# Mutating a minibinder against an Actinomycetota STAS/SEC14 domain-containing protein

Target, a STAS/SEC14 domain-containing protein from Actinomycetota: MAQKLPESSGSVVGFHIPKIMEKSDYAELTPELESIVAEFGHVELLCDMRDFRWEKASAWGADLAFGKEFHGKITKMAIVGDSLPDEALAVLAKPFYAREVKYFSDPADAWDWLRADAG

Starting minibinder: MDFWEGLLNLAKTLGALIERSDRPELRRELYERAKVLRAFFEKEVREAGGNKHAERVFRRFKRAYERLVEIYEEKKAEDQ

The predicted pose of the binder on its target:
């Protein structure tokens, strides 16, 4: 299950992405991002994908709907992971979900980047 | 990149991943995702009602999707 990370604050929110992402995981992400966008007008998102391996086909529709809902609202997306499998590349091939996407090995660097100019 | 062109680019990327993958089960899963993407895009164009840009991009998407299917079928045949 996707779980909100405790380092989240203000317009910056992070999630741990499970080994297998399912439709219900988007139900965890969406209300959190909606709340932030309602308050701040934008959101900076960290996805900790170090455990991630696959997204179920049944989740793909929810994934696309997530992208549609937050297109133009996610200003930065940080993806944390060293060596992602080919399966993850299909999920990560959606750079249009955010205005800027960067990959990090160290989550501390990702948080620093997201918080830089988060206002 | 606008939303419509983003969906088109995703189809091209899925096709490229299918072409480079040497794992039949991964290629099948990518193909299933492409089918979901096509259905999603078609629905969004219908709901946009008269959006000429979306319609033009969707026509390009359909050609990219046909290319993706060709790549998938070629790879599947090579596995036999």
């Amino acid at each position: 299950m996707a779980q909100k990370l405790p380092e989240s604050s203000g317009s910056v929110v992070g999630f741990h992405i499970p080994k297998i992402m399912e439709k219900s995981d988007y139900a965890e992400l969406t209300p959190e991002l909606e709340s932030i966008v309602a308050e701040f007008g934008h959101v900076e998102l960290l996805c900790d994908m170090r455990d991630f391996r696959w997204e179920k086909a049944s989740a793909w529709g929810a994934d696309l709907a997530f992208g549609k809902e937050f297109h133009g609202k996610i200003t930065k997306m940080a993806i944390v992971g060293d060596s992602l499998p080919d399966e993850a590349l299909a999920v990560l091939a959606k750079p249009f979900y955010a205005r800027e996407v960067k990959y990090f090995s160290d989550p501390a660097d990702a948080w620093d980047w997201l918080r830089a100019d988060a206002g | 990149m606008d939303f419509w062109e983003g969906l088109l680019n995703l189809a091209k990327t899925l096709g490229a991943l299918i072409e480079r993958s040497d794992r039949p089960e991964l290629r099948r899963e990518l193909y299933e995702r492409a089918k979901v993407l096509r259905a999603f895009f078609e629905k969004e164009v219908r709901e946009a009602g008269g959006n000429k840009h979306a319609e033009r991009v969707f026509r390009r998407f359909k050609r990219a999707y046909e290319r993706l299917v060709e790549i998938y079928e070629e790879k599947k045949a090579e596995d036999q």

All structures and binding outcomes here came from a computer model, and none was measured.

## F3R

The F3R mutant ranked worse than the starting design. F3, in the binder's first helix, had rested against the target's K68, H71 and F96. Arginine gained a backbone hydrogen bond to H71, but lost F96 and put a positive charge near K68. Binder L10, T13 and L17 also lost contacts, suggesting that the helix had loosened.

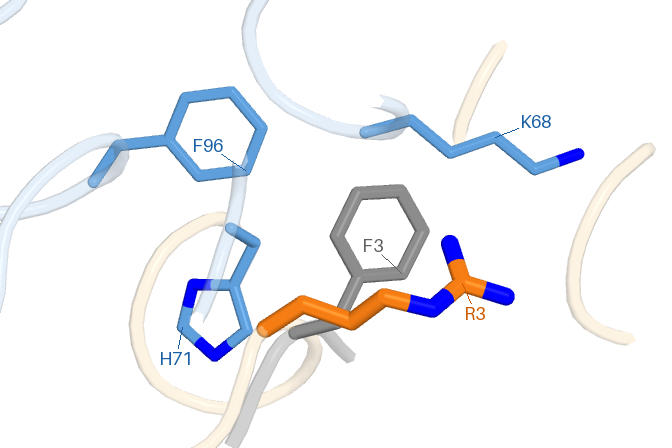
F3R beside target K68, H71 and F96, with the old side chain gray, the new one orange and target residues blue. These views use one predicted model apiece and draw its polar contacts as dashes; a bond that most other predictions lack is treated as absent in the text.

## F40N

F40N brought a predicted loss. In the binder's second helix, F40 had lain against target L64 and K68, whereas asparagine reached only L64. A short polar group was probably a poor substitute for a ring covering leucine and the hydrocarbon stem of lysine.

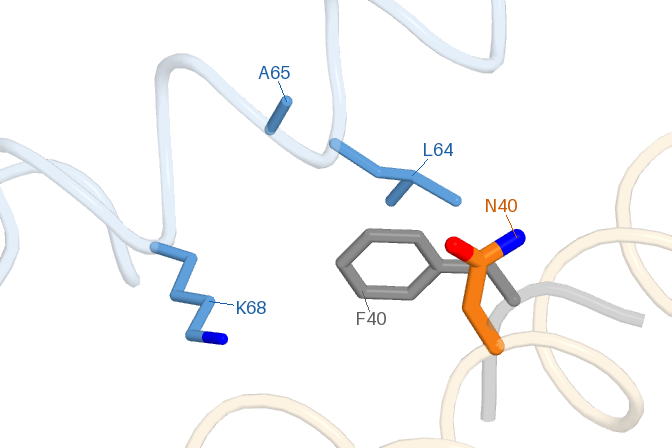
F40N with target L64, A65 and K68.

## F40Y

Tyrosine at the same position ranked far worse. It too kept target L64 and lost K68, while binder L7 came away from target F96. The added hydroxyl may have been hard to accommodate, though the contacts did not explain why it cost more than asparagine.

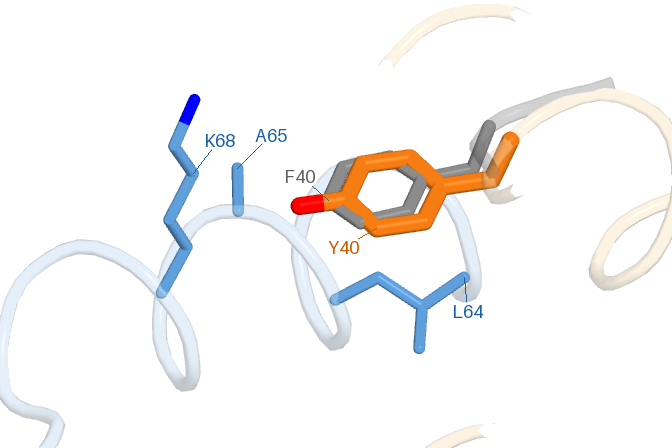
F40Y near the target's L64, A65 and K68.

## F3H

F3H left the ranking about the same. Histidine stayed against target K68 and H71 and made a backbone hydrogen bond to H71, while binder positions 3 and 7 both lost target F96. A largely uncharged ring may have suited the site better than arginine, but F3 was retained.

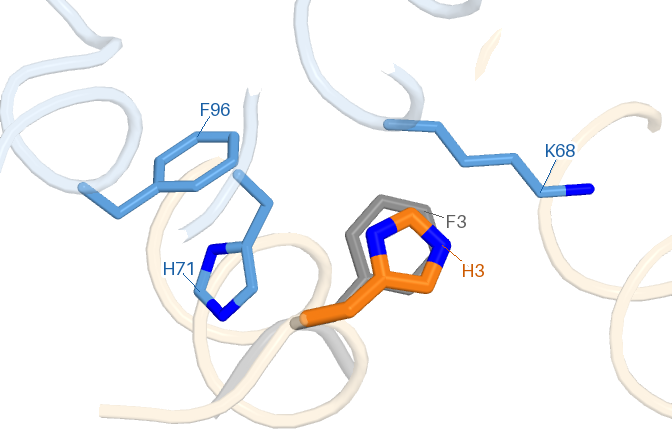
F3H alongside target K68, H71 and F96.

## L26R

By the model, L26R was more likely to bind, and it became the current lead. Leucine, in the second helix, had touched target W54, D86 and E87. Arginine only grazed E87, and binder R23 lost its salt bridge to that residue. Farther along, binder E47 gained a salt bridge to target K68, although binder K43 also approached that like charge. A positive side chain plausibly suited the acidic D86 and E87, but the local contacts did not clearly account for the gain.

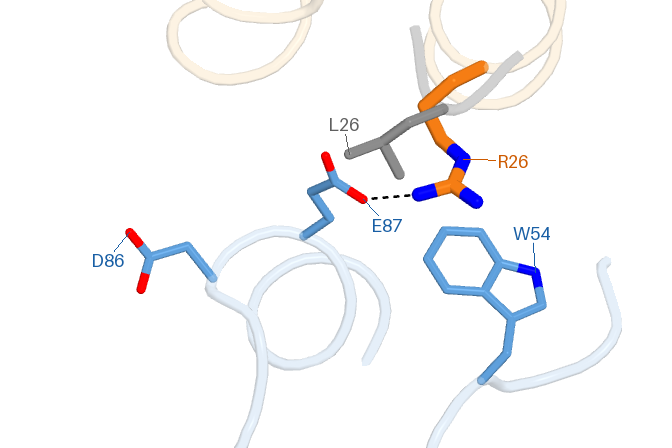
L26R with target W54, D86 and E87.

## K52E

Reversing a charge with K52E made little difference against the current lead, and the mutation was not kept. Neither side chain at this third-helix position had a lasting contact with the target.

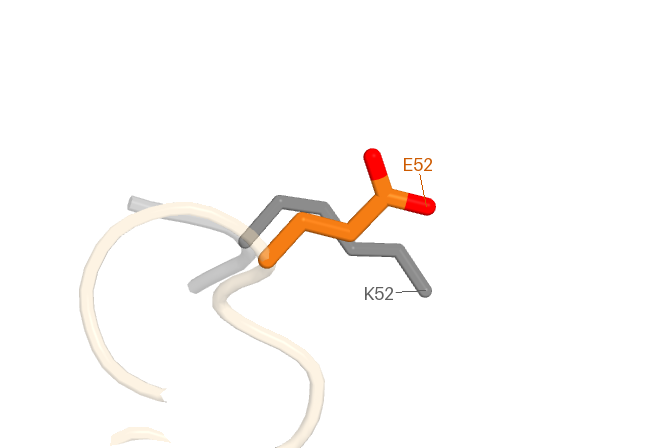
K52E, with no target residue close enough to be drawn.

## D2P

The D2P mutant ranked about level with the current lead and was set aside. Aspartate and proline, in the loop at the binder's N terminus, each only brushed target H71. A new contact between binder E29 and target A57 brought no evident benefit.

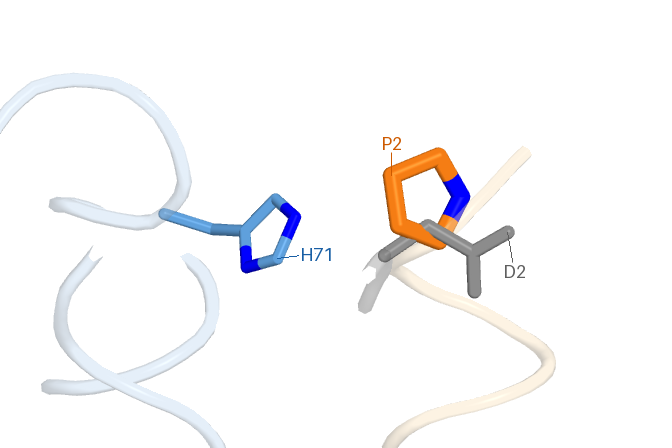
D2P next to target H71.

## L7F

L7F ranked worse. Leucine in the first helix had nestled against target F96, but the larger phenylalanine hardly reached it. New contacts from binder M1 to target F96 and binder F40 to target A65 did not compensate. The rigid ring probably fitted this space less well.

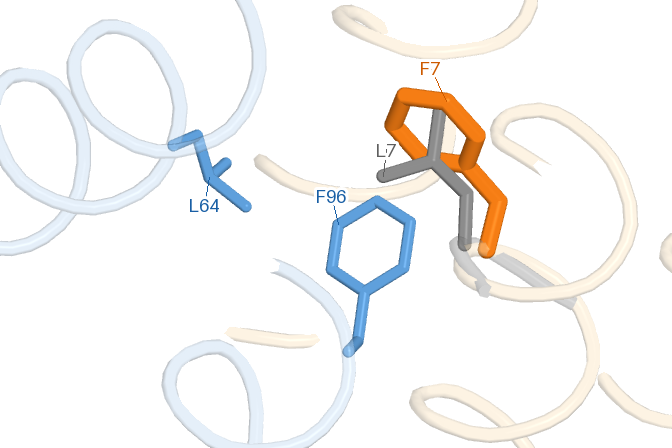
L7F with the target's L64 and F96.

## L37M

Predicted binding was essentially unchanged by L37M, so leucine stayed. Methionine at this second-helix site made lighter contact with target L64. Binder R33 traded its backbone hydrogen bonds with target E55 and W60 for a salt bridge to D63, and binder E29 and E32 met W60. Another nonpolar side chain seemed tolerable here.

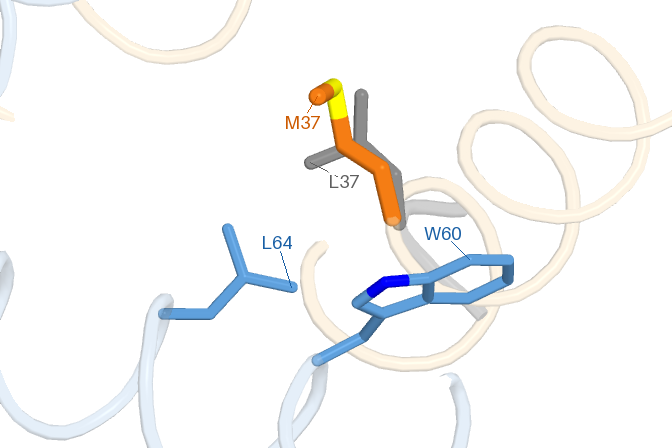
L37M near target W60 and L64.

## F40G

F40G caused a large predicted loss. Removing the ring left the position without stable target contact, where it had covered L64 and K68, and glycine may also have weakened the helix. Binder R33 switched partners as it had in the neutral L37M mutant, so the missing ring was the likelier cause.

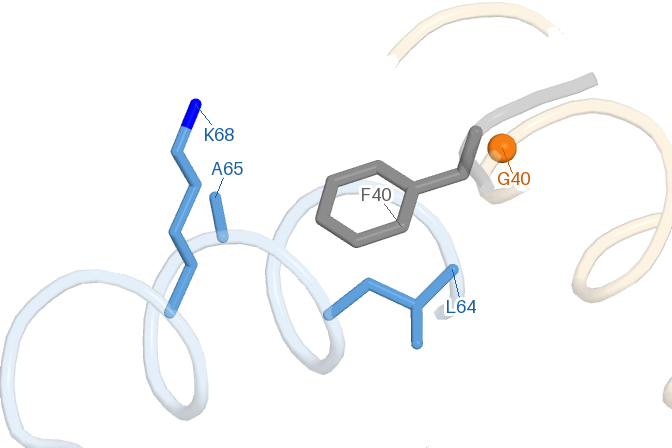
F40G with target L64, A65 and K68.

## E47D

Shortening E47 to aspartate hardly moved the ranking and was not carried forward. This second-helix residue lost its salt bridge to target K68, while binder K43 no longer sat near that lysine. Either the bridge mattered little or reduced repulsion offset its loss.

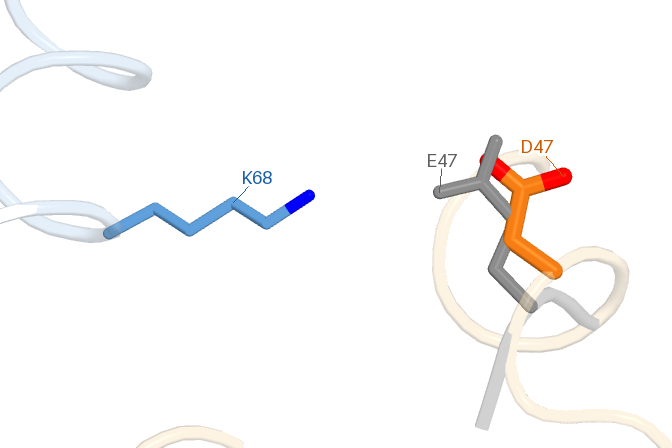
E47D and the target's K68.

## R26K

The R26K mutant was about as likely to bind as the current lead, by the model, and arginine stayed. Lysine lightly touched target W54 and E87, where arginine had skimmed E87 alone. The tie suggested that positive charge mattered more than the exact side chain.

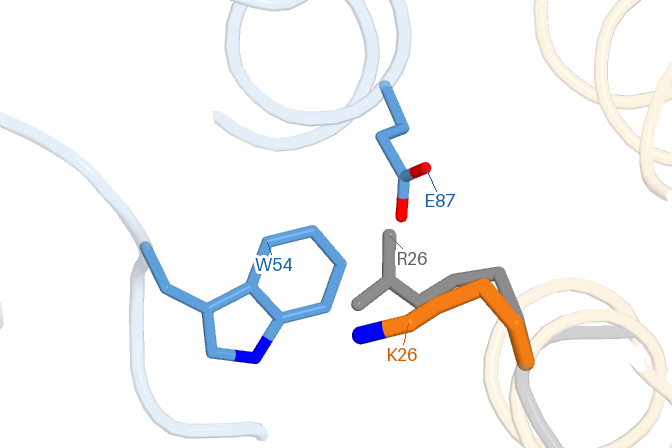
R26K beside target W54 and E87.

## L37K

L37K ranked far worse. Lysine still contacted target L64, and binder R33 lost the same hydrogen bonds as in L37M, so contacts alone did not explain the drop. Since methionine had been tolerated, the likely cost was placing a charge in nonpolar surroundings.

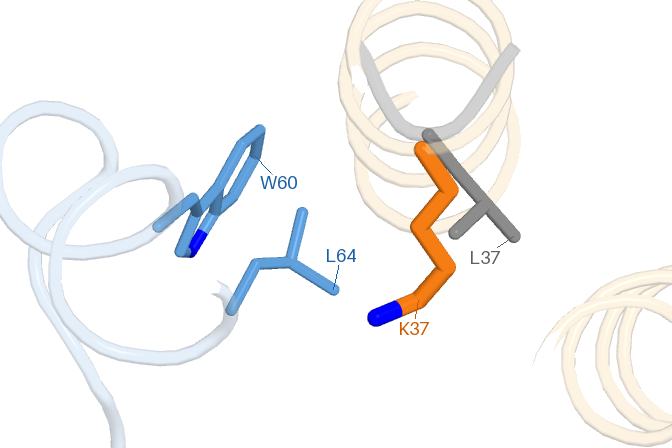
L37K with target W60 and L64.

## F3H on the L26R background

Applied to the current lead, F3H produced a large predicted loss. As before, histidine kept target K68 and H71, made a backbone hydrogen bond to H71 and lost F96. This time binder E47 also lost its salt bridge to K68, but E47D had shed that bridge at no clear cost. The contacts left the difference unexplained, and the earlier tolerance evidently depended on the background.

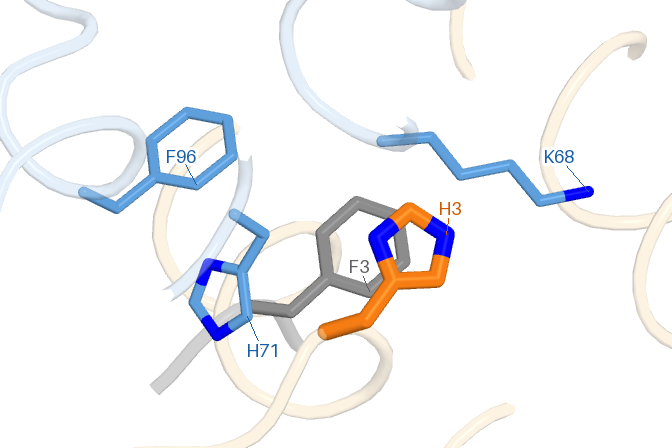
F3H in the L26R design, with target K68, H71 and F96.

## E29D

E29D ranked better and became the current lead. Glutamate in the second helix had made glancing contact with target E55 and A57, whereas aspartate brushed W54 and A57. Binder M1 also settled against target F96. The shorter side chain may have eased repulsion from E55 while keeping a polar group near W54, though such light contacts made this uncertain.

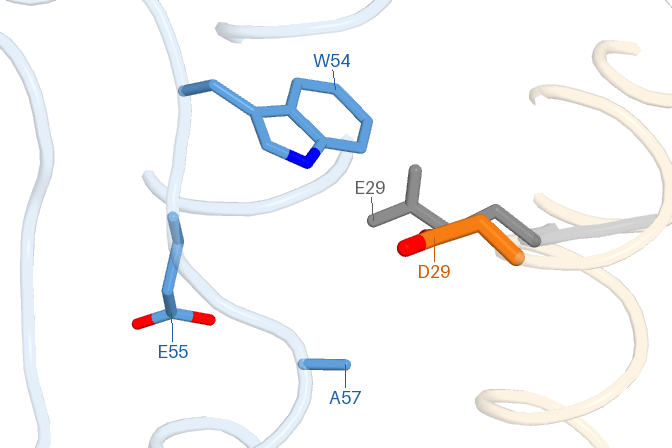
E29D near target W54, E55 and A57.

## R33M

R33M gave a predicted gain and took over as the current lead. Arginine, midway along the second helix, had contacted target W54, A57 and W60, with a salt bridge to E55 and backbone hydrogen bonds involving E55 and W60. Methionine gave up those polar links, kept the other three contacts and added V91. Binder L14 also reached target W60, and binder F3 gained G67 and Y97 while losing a backbone hydrogen bond to H71. A flexible nonpolar chain probably suited this largely hydrophobic pocket better than a charged one.

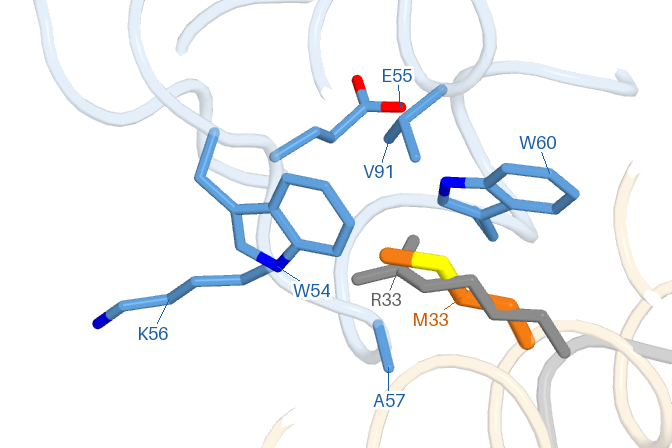
R33M with target W54, E55, K56, A57, W60 and V91.

## D29L

The D29L mutant was far less likely to bind, by the model, and was dropped. In the current lead, D29 had accepted a hydrogen bond from target W54. Leucine could not replace it and made only faint contact with W60. Binder F3 lost target G67 and Y97, and binder L10 lost W60, suggesting that the disturbance had spread to the first helix.

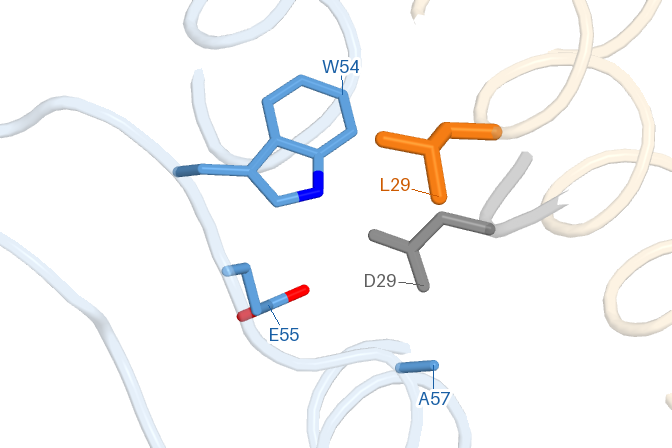
D29L beside target W54, E55 and A57.

## The resulting design and what the target wants

The best design carried L26R, E29D and R33M. It ranked far better than the start, with a confidently predicted interface.

Final sequence: MDFWEGLLNLAKTLGALIERSDRPERRRDLYEMAKVLRAFFEKEVREAGGNKHAERVFRRFKRAYERLVEIYEEKKAEDQ

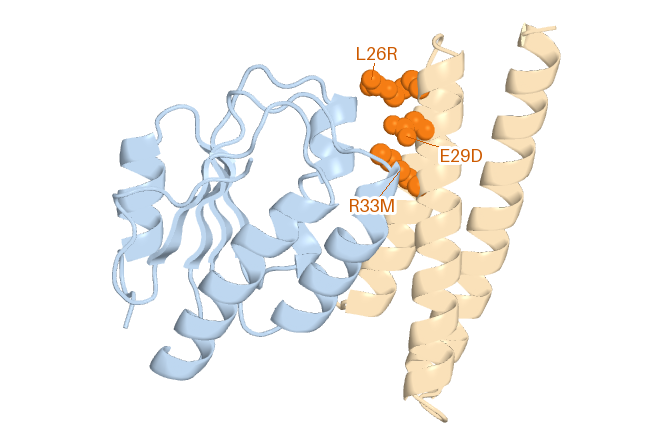
The whole final complex, with the target pale blue, the binder pale orange and side chains that differ from the start as orange spheres.

The predictions favored a hydrophobic center built from the binder's first two helices. Phenylalanine at 3 and leucine at 7 covered target F96, and phenylalanine at 40 lay against target L64 and A65. Position 37 accepted leucine or methionine beside target L64, and methionine at 33 suited the pocket of target W54, A57, W60 and V91. Binder L10, L14 and V36 also contacted target W60, though they were never mutated.

At the edge, the model preferred arginine or lysine at 26 near target E87, with which R26 formed a salt bridge in the final design, and aspartate at 29 to hydrogen-bond with target W54. Binder E44 paired with target K68 but went untested, while positions 2, 47 and 52 tolerated the mutations tried.

The predictions argued against positive charge at 3 or 37, phenylalanine at 7, leucine at 29, and asparagine, tyrosine or glycine at 40. Histidine at 3 was also best avoided, since it was tolerated in only one background.